A phenylalanine, set beside a proline in a loop leading into a helix, is the most distinctive residue of this site on Immunity protein 22 from the Terrabacteria group. The binder was a 126-residue nanobody, numbered here sequentially rather than by an antibody scheme. All structures and outcomes were computed, with each predicted complex judged at its interface, and none was measured.

Target sequence: MSGTEHLQKHQIHVWVGTYTGDDDTWSHYFDQDEYGADCGFCTDTGMEWFDYDFFAEYNAGEVLKVEDVLLEVPFSEQFEDELFAACLQYGVKRATHCVSLMDFDGSAKPGQAYNQLVYVGAFKAMA

Starting nanobody: EVQLVESGGGLVQAGDSLRLSCTASGRISSSAIMAWFRQAPGKEREFVSVIDRNRGKTDYADSVRGRFSISADSAKNTVYLQMNSLKPEDTAVYYCAVVNWSMFFMRGPREVYKHWGQGTQVTVSS

Co-folded model of the target and the binder:
């Protein structure tokens, strides 16, 4: 994405929660280069492929109030109230990790955990 | 909390070199992407260079390609910008920025970067 003159409507999908595994297990879950559609994320969401250029992840290294983790979601300033409300709705008040994917084409149920992170929904952003 | 501290700016003459440093502290992901932006008076902040420390990949704005070099010391959470063959057009405040992510594109727009330093002034006289 480049230049503010060409901003487009997108949806940012967010998973957030407290992850207890190590970095290798975390990386394995998203590793399409080695596992393709058999990676954990693809298997769990039904995606055959997702574009890493639209994917972001954050590990705080400790348990934080969820709003401090949510700050790292790309474009979150455009939807922070909605995102925070969704987290509260699904009982996510503290977290260590979040993942976001722009224009997610898979299947995820709000409130359900994926790799220990709760899917909290999709949020509109101009990107 | 993430804190970024830039240093190394100054007043130099056209053709000179400068080396900027940016040290990150606080809650920085080991996979964080670090970048330099700059802002000249009356202009919007523009991309200069980026490094993905995890993959060792770099990118540059066309206006600085071949003259500027970005590098990192991962052990110190520090990124450097070596600026050679400086031109008056390079005069700007240079900002370090961080995305605490790893796979989200190499060159993102300014709006993706959540953490910014205070900036260091570079002035190139003709």
């Amino acid at each position: 994405m480049s230049g503010t003159e060409h901003l487009q409507k997108h949806q940012i999908h967010v998973w957030v929660g407290t992850y207890t595994g190590d970095d290798d297990t975390w990386s394995h879950y998203f590793d399409q280069d080695e596992y393709g559609a058999d990676c954990g994320f693809c298997t769990d969401t039904g995606m055959e492929w997702f574009d890493y250029d639209f994917f972001a992840e954050y590990n705080a290294g400790e348990v934080l109030k969820v709003e401090d983790v949510l700050l790292e979601v790309p474009f979150s300033e455009q939807f922070e109230d909605e995102l925070f409300a969704a987290c509260l709705q699904y009982g996510v008040k503290r977290a260590t990790h979040c993942v976001s994917l722009m224009d997610f084409d898979g299947s995820a149920k709000p409130g359900q955990a994926y790799n220990q992170l709760v899917y909290v929904g999709a949020f509109k952003a101009m990107a | 909390e993430v804190q970024l501290v830039e240093s190394g700016g100054g007043l130099v003459q056209a053709g000179d070199s400068l080396r900027l440093s940016c040290t990150a502290s606080g809650r920085i992901s080991s996979s964080a992407i670090m970048a330099w932006f700059r802002q000249a008076p009356g202009k919007e902040r523009e991309f200069v260079s980026v490094i993905d420390r995890n993959r060792g990949k770099t990118d540059y704005a066309d206006s600085v390609r071949g003259r500027f070099s970005i590098s990192a010391d991962s052990a110190k959470n520090t990124v450097y910008l070596q600026m050679n063959s400086l031109k008056p057009e390079d005069t700007a405040v240079y900002y370090c920025a961080v995305v605490n992510w790893s796979m989200f594109f190499m060159r993102g727009p300014r709006e993706v970067y959540k953490h910014w330093g205070q900036g260091t002034q570079v002035t190139v006289s003709s």

The first variant, N100Q+M106F, changed two CDR3 residues of the starting design, which had no reliable pose from which to read contacts. The pair produced a predicted gain in binding and became the current lead. Q100 lay against target Y58 and E72, while F106 found no consistent partner. Glutamine's extra reach may have helped, although neither substitution was tested alone.

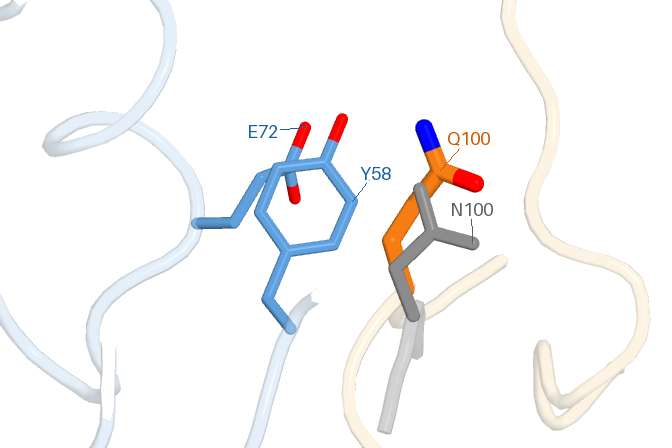
N100Q is shown with target Y58 and E72, with the old side chain gray, the new one orange and target residues blue. Throughout, dashed lines are the polar contacts of just the one model drawn; the text follows the consensus of the predictions, so the two can differ.

Q100K replaced the glutamine touching target Y58 and E72. Its predicted affinity was far lower than the current lead's, and no dependable pose remained. A nearby glutamate was evidently not enough to make lysine suitable here.

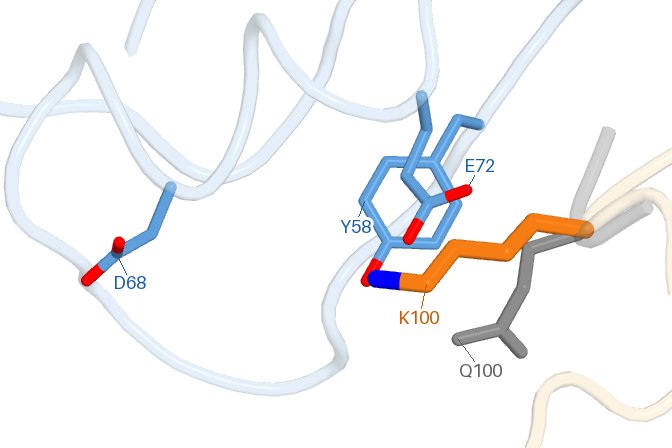
Q100K is overlaid on the earlier pose, with target Y58, D68 and E72.

F104W+F105A altered two aromatic residues. F104 had nestled among target F54, F55, A56, P74, F75 and M102, with a backbone hydrogen bond to F55. F105 had touched target F54 and M102 and bonded to the D53 backbone. All told, the variant was predicted to bind more weakly. Its placement became uncertain, perhaps because both residues covering this hydrophobic patch changed together.

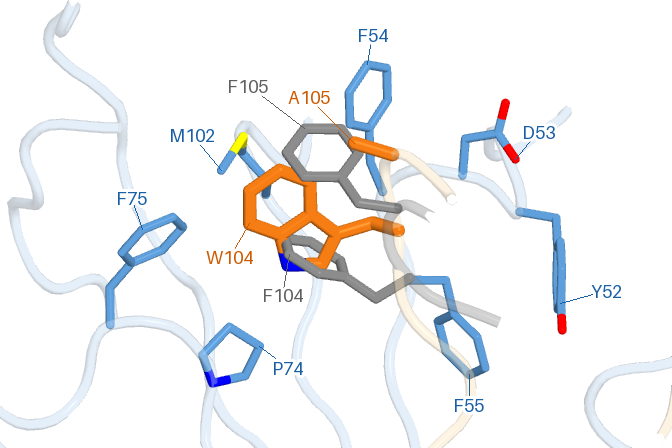
F104W+F105A is shown with target D53, F54, F55, P74, F75 and M102.

F104S changed only the phenylalanine in that patch. Introduced into the current lead, it produced a large predicted loss in binding and left no credible pose. Serine can make the same backbone bond, so the missing ring was the likely cause.

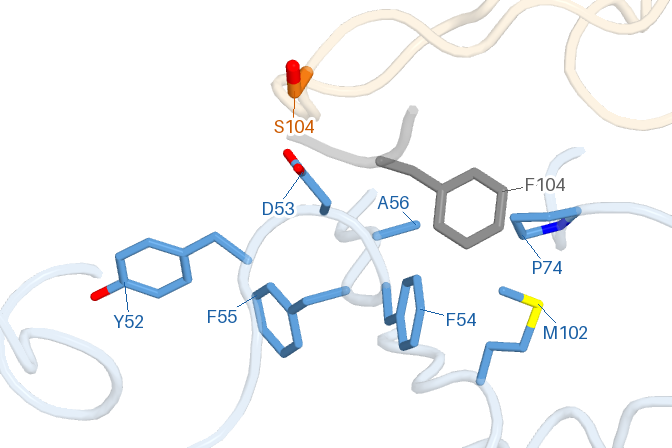
F104S is overlaid on the earlier pose, with target F54, F55, A56, P74 and M102.

S102R+F104K replaced the same ring along with S102, which had hydrogen-bonded to target E57. Predicted affinity fell far below that of the current lead, and the pose was unresolved. Burying lysine in a nonpolar patch is costly, though arginine may have contributed too.

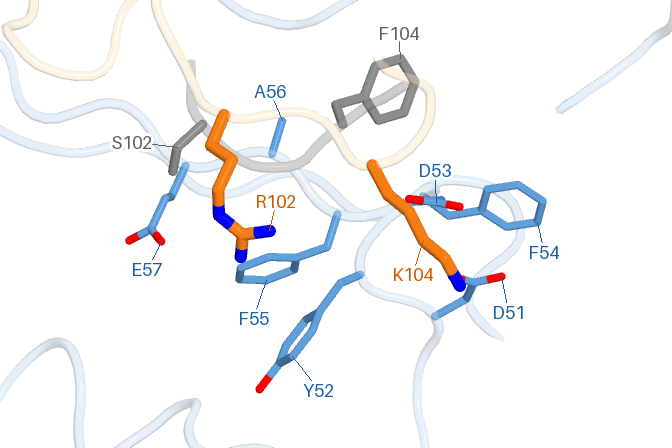
S102R+F104K is overlaid on the earlier pose, with target F54, F55, A56 and E57.

S102F+V112I changed the serine bonded to target E57 and a valine resting on target F75. Overall, the variant was expected to bind more weakly. It could not be placed reliably, possibly because phenylalanine was too bulky or could not replace the serine's side-chain bond.

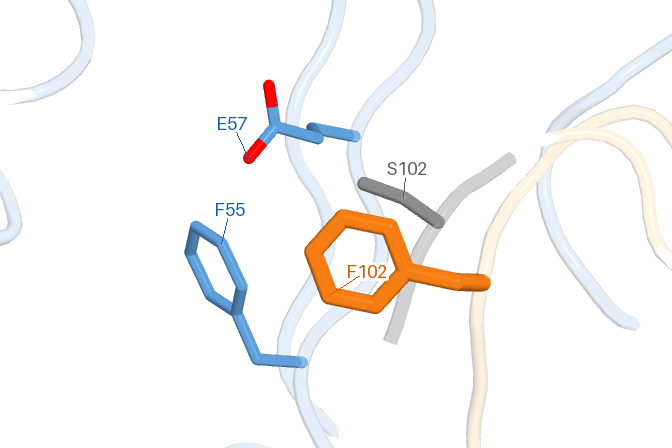
S102F is shown with target F55 and E57.

F104W+P109Y combined a larger ring at the hydrophobic patch with replacement of a proline that had no regular contact. It produced a large predicted gain in binding and became the current lead.

The pose shifted. W104 now lay against target D53 and bonded to its backbone, while Y109 touched target G3. Binder M103 added target F54 to its contacts, K57 formed a salt bridge with target D53, S29 met target Y58, and S102 lost its bonds to target E57. The loop had apparently found a better seating. Since F104W had also appeared in a weaker variant, its value probably depended on the accompanying substitution.

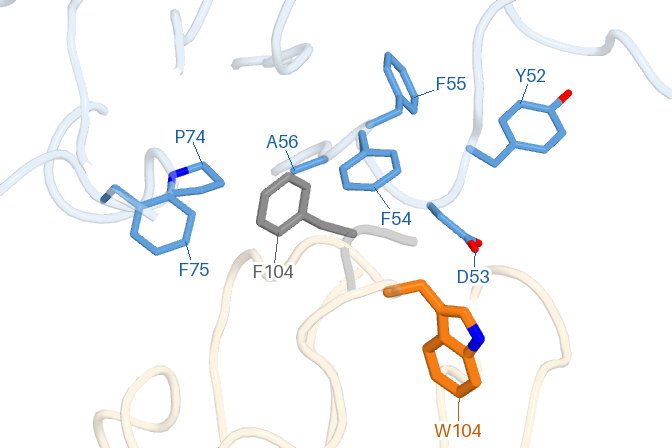
F104W is shown with target D53, F54, F55, P74 and F75.

W101A+M103F+F105A came next. W101 had spread across target residues including Y58, E72 and P74. M103 had touched target F54, F55, P74 and S100 through M102, and F105 had rested on target D53 and F54. The variant's predicted affinity was higher, making it the current lead.

F103 kept the methionine's partners and added target I12, A56 and F75, suggesting that a ring filled the pocket more completely. A101 retained only target Y58, whereas A105 preserved its predecessor's contacts, including a backbone bond to target D53. The three contributions could not be separated.

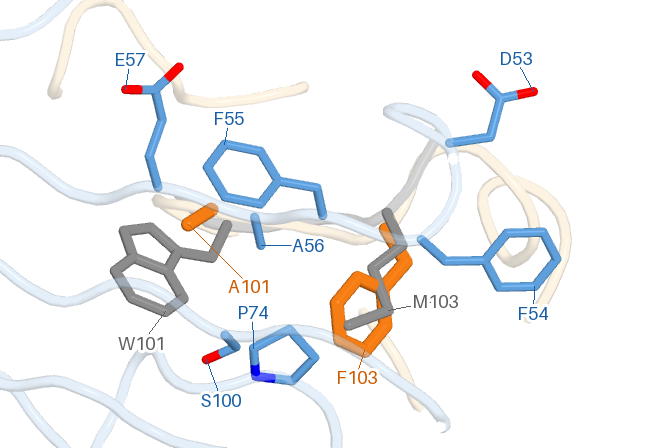
M103F and W101A are shown with target F54, F55, A56, E57, P74 and S100.

F103V+F106N replaced the pocket ring and F106, which by now touched target F54, F75, M102 and A127. On balance, the variant was modelled as binding more weakly. V103 reached only target F54 and P74, and N106 only target F75, so reduced hydrophobic coverage was the likely reason.

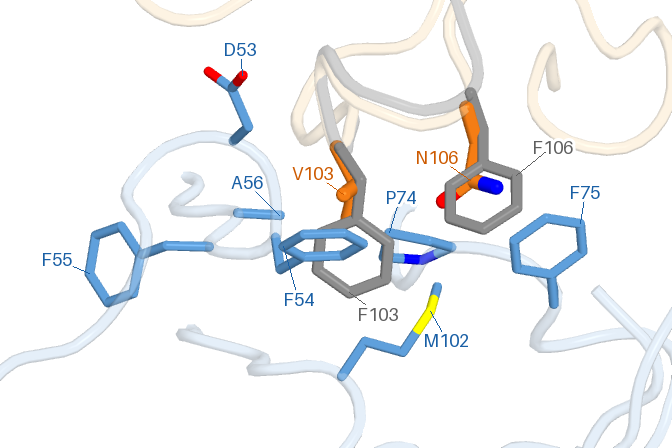
F103V+F106N is shown with target F54, F55, P74, F75 and M102.

F103Y+F106G+K114L changed both rings and a lysine. K114 had hydrogen-bonded to target S76 and the backbones of L71 and V73, and formed a salt bridge with E77. Together they produced a large predicted loss in binding.

The pose moved, although Y103 kept most pocket contacts and bonded to target S100. G106 lost its hold, and L114 merely rested on target E77. Those losses could explain the result without tyrosine being at fault.

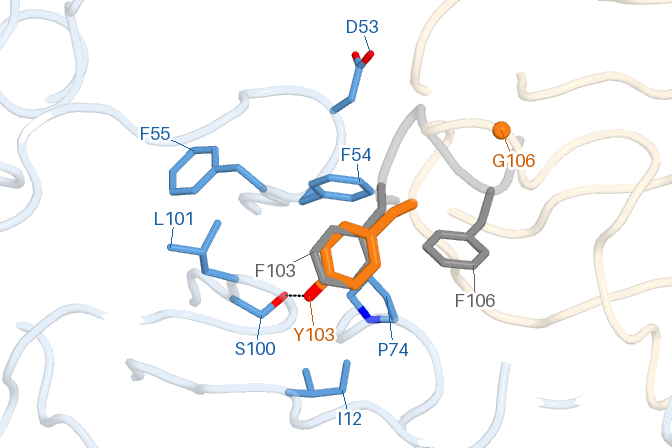
F103Y and F106G are shown with target I12, F54, F55, P74, S100 and L101.

S29A+F103S removed the pocket ring and a CDR1 serine that had touched target Y58 and bonded to the N59 backbone. Predicted affinity was far lower than the current lead's. A29 made no lasting contact, and S103 only touched target A56 and bonded to the D53 backbone, probably leaving the pocket underfilled.

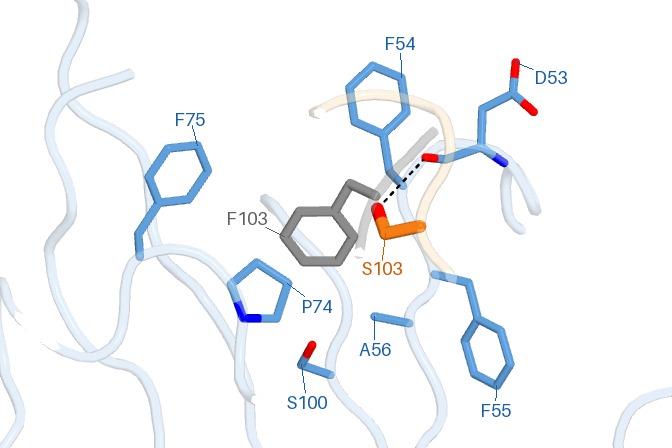
F103S is shown with target D53, F54, F55, A56, P74 and F75.

R27P replaced a CDR1 arginine that had formed a salt bridge with target E62. All told, the variant was predicted to bind about the same, and it was not carried forward. Proline made no steady contact, suggesting that the bridge had been worth little.

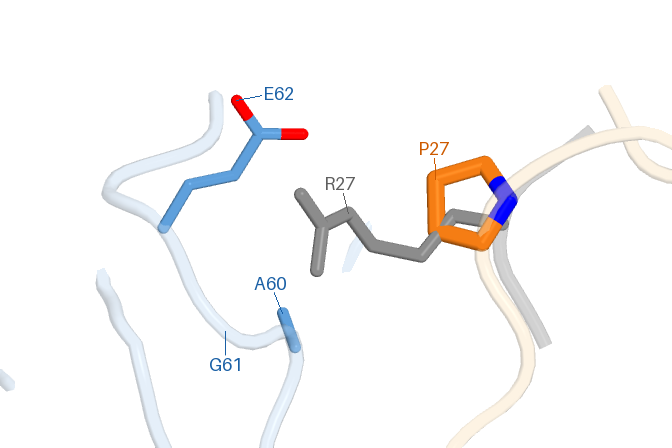
R27P is shown with target A60, G61 and E62.

F103S+R110K paired removal of the pocket ring with a change at an arginine lacking any stable partner. It produced a predicted loss in binding. S103 only grazed the pocket and K110 remained unengaged, again pointing to the missing ring.

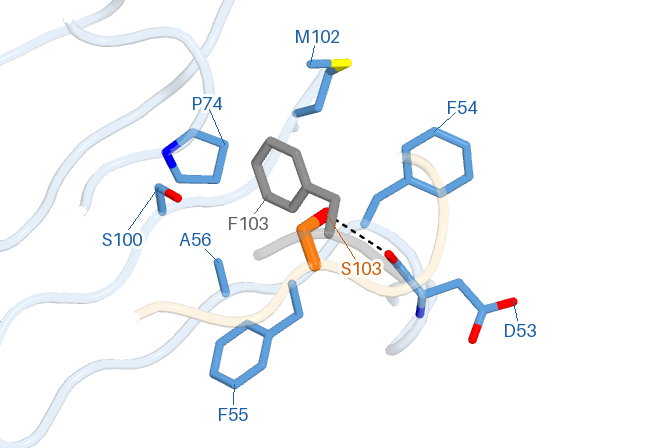
F103S is shown with target F54, F55, A56, P74, S100 and M102.

S102G trimmed a serine that now only brushed target F55, A56 and P74. The variant had higher predicted affinity and became the current lead. Glycine brushed the same residues, while binder R27 exchanged target E62 for N59, A60 and G61. The local contacts did not explain the gain, but glycine's backbone freedom may have eased the loop's fit.

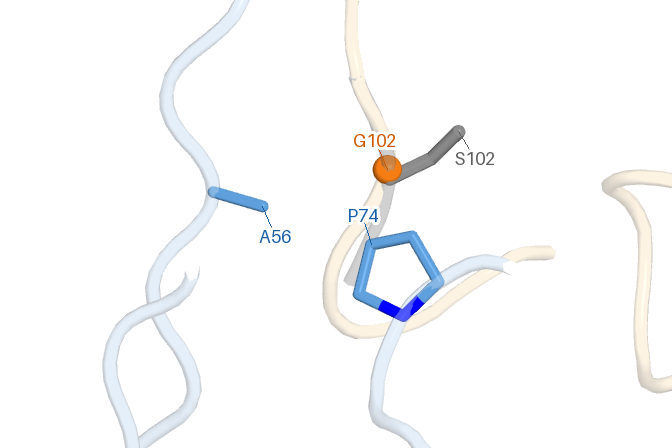
S102G is shown with target A56 and P74.

R55Y+Y109V+K114I replaced a CDR2 arginine lying on target Y52, a tyrosine skimming target S2, and the lysine bonded to target L71, V73, S76 and E77. Overall, the variant was predicted to bind far more weakly, with no trustworthy pose. Isoleucine cannot make the lysine's side-chain bonds, a plausible cause that was not isolated.

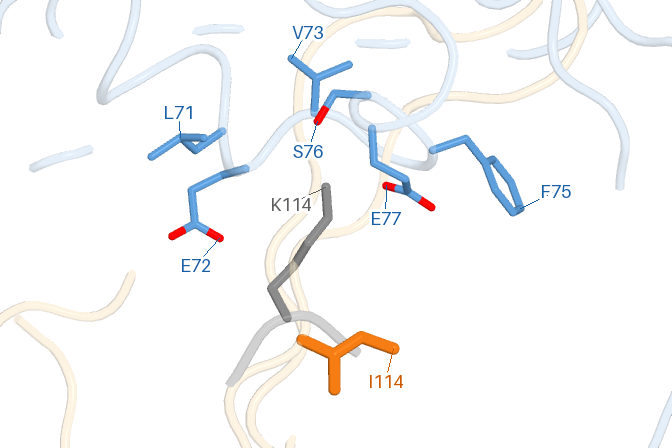
K114I is overlaid on the earlier pose, with target L71, V73, S76 and E77.

Q100R+G102M+V112L enlarged three residues. Q100 had touched target Y58 and E72, G102 had grazed target F55, A56 and P74, and V112 had rested on target F75. The combination produced a large predicted loss in binding.

All three kept their partners, and R100 even added a salt bridge to target E72, though binder R27 lost its contacts. The cause was unclear, but the result agreed with the earlier losses involving a positive charge at 100 or bulk at 102.

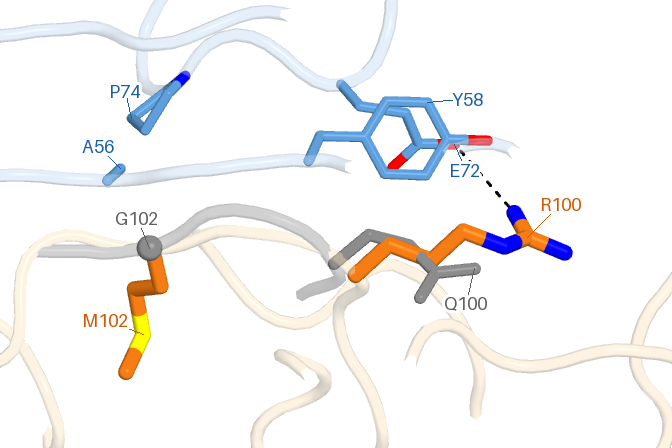
Q100R and G102M are shown with target A56, Y58, E72 and P74.

The best design overall was the S102G variant, carrying N100Q+W101A+S102G+M103F+F104W+F105A+M106F+P109Y. It had a confidently modelled interface and was predicted to bind far more strongly than the starting nanobody.

Final nanobody: EVQLVESGGGLVQAGDSLRLSCTASGRISSSAIMAWFRQAPGKEREFVSVIDRNRGKTDYADSVRGRFSISADSAKNTVYLQMNSLKPEDTAVYYCAVVQAGFWAFRGYREVYKHWGQGTQVTVSS

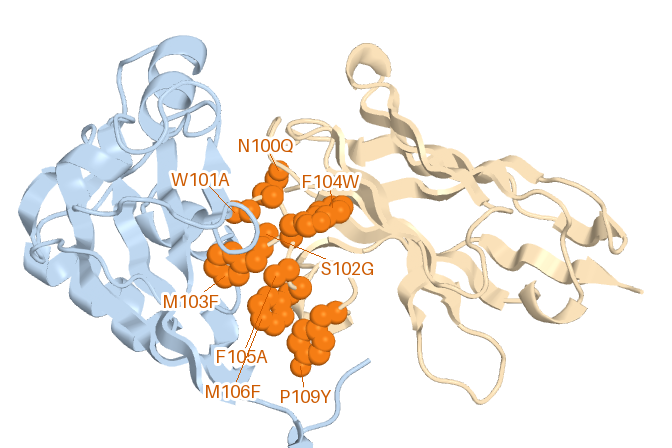
The final complex is shown with the target pale blue, the binder pale orange and side chains that differ from the start as orange spheres.

For this target, the predictions favor an aromatic ring in the pocket lined by I12, F54, F55, A56, P74, F75 and S100 through M102. Binder F103 filled it, with F106 and V112 covering the adjoining surface. Binder W104 and A105 held the target D53 backbone, and K57 paired with its charge. At the edges, the models favor neutral glutamine at binder 100, against target Y58 and E72, and lysine at 114, bonded to target L71, V73, S76 and E77. Small residues suited binder 101, 102 and 105 in the final pose, especially glycine at 102.

The predictions disfavor small or charged replacements for the pocket ring, bulk at 102, positive charge at 100 and hydrophobic replacements for K114, although most of these were tested only in combination.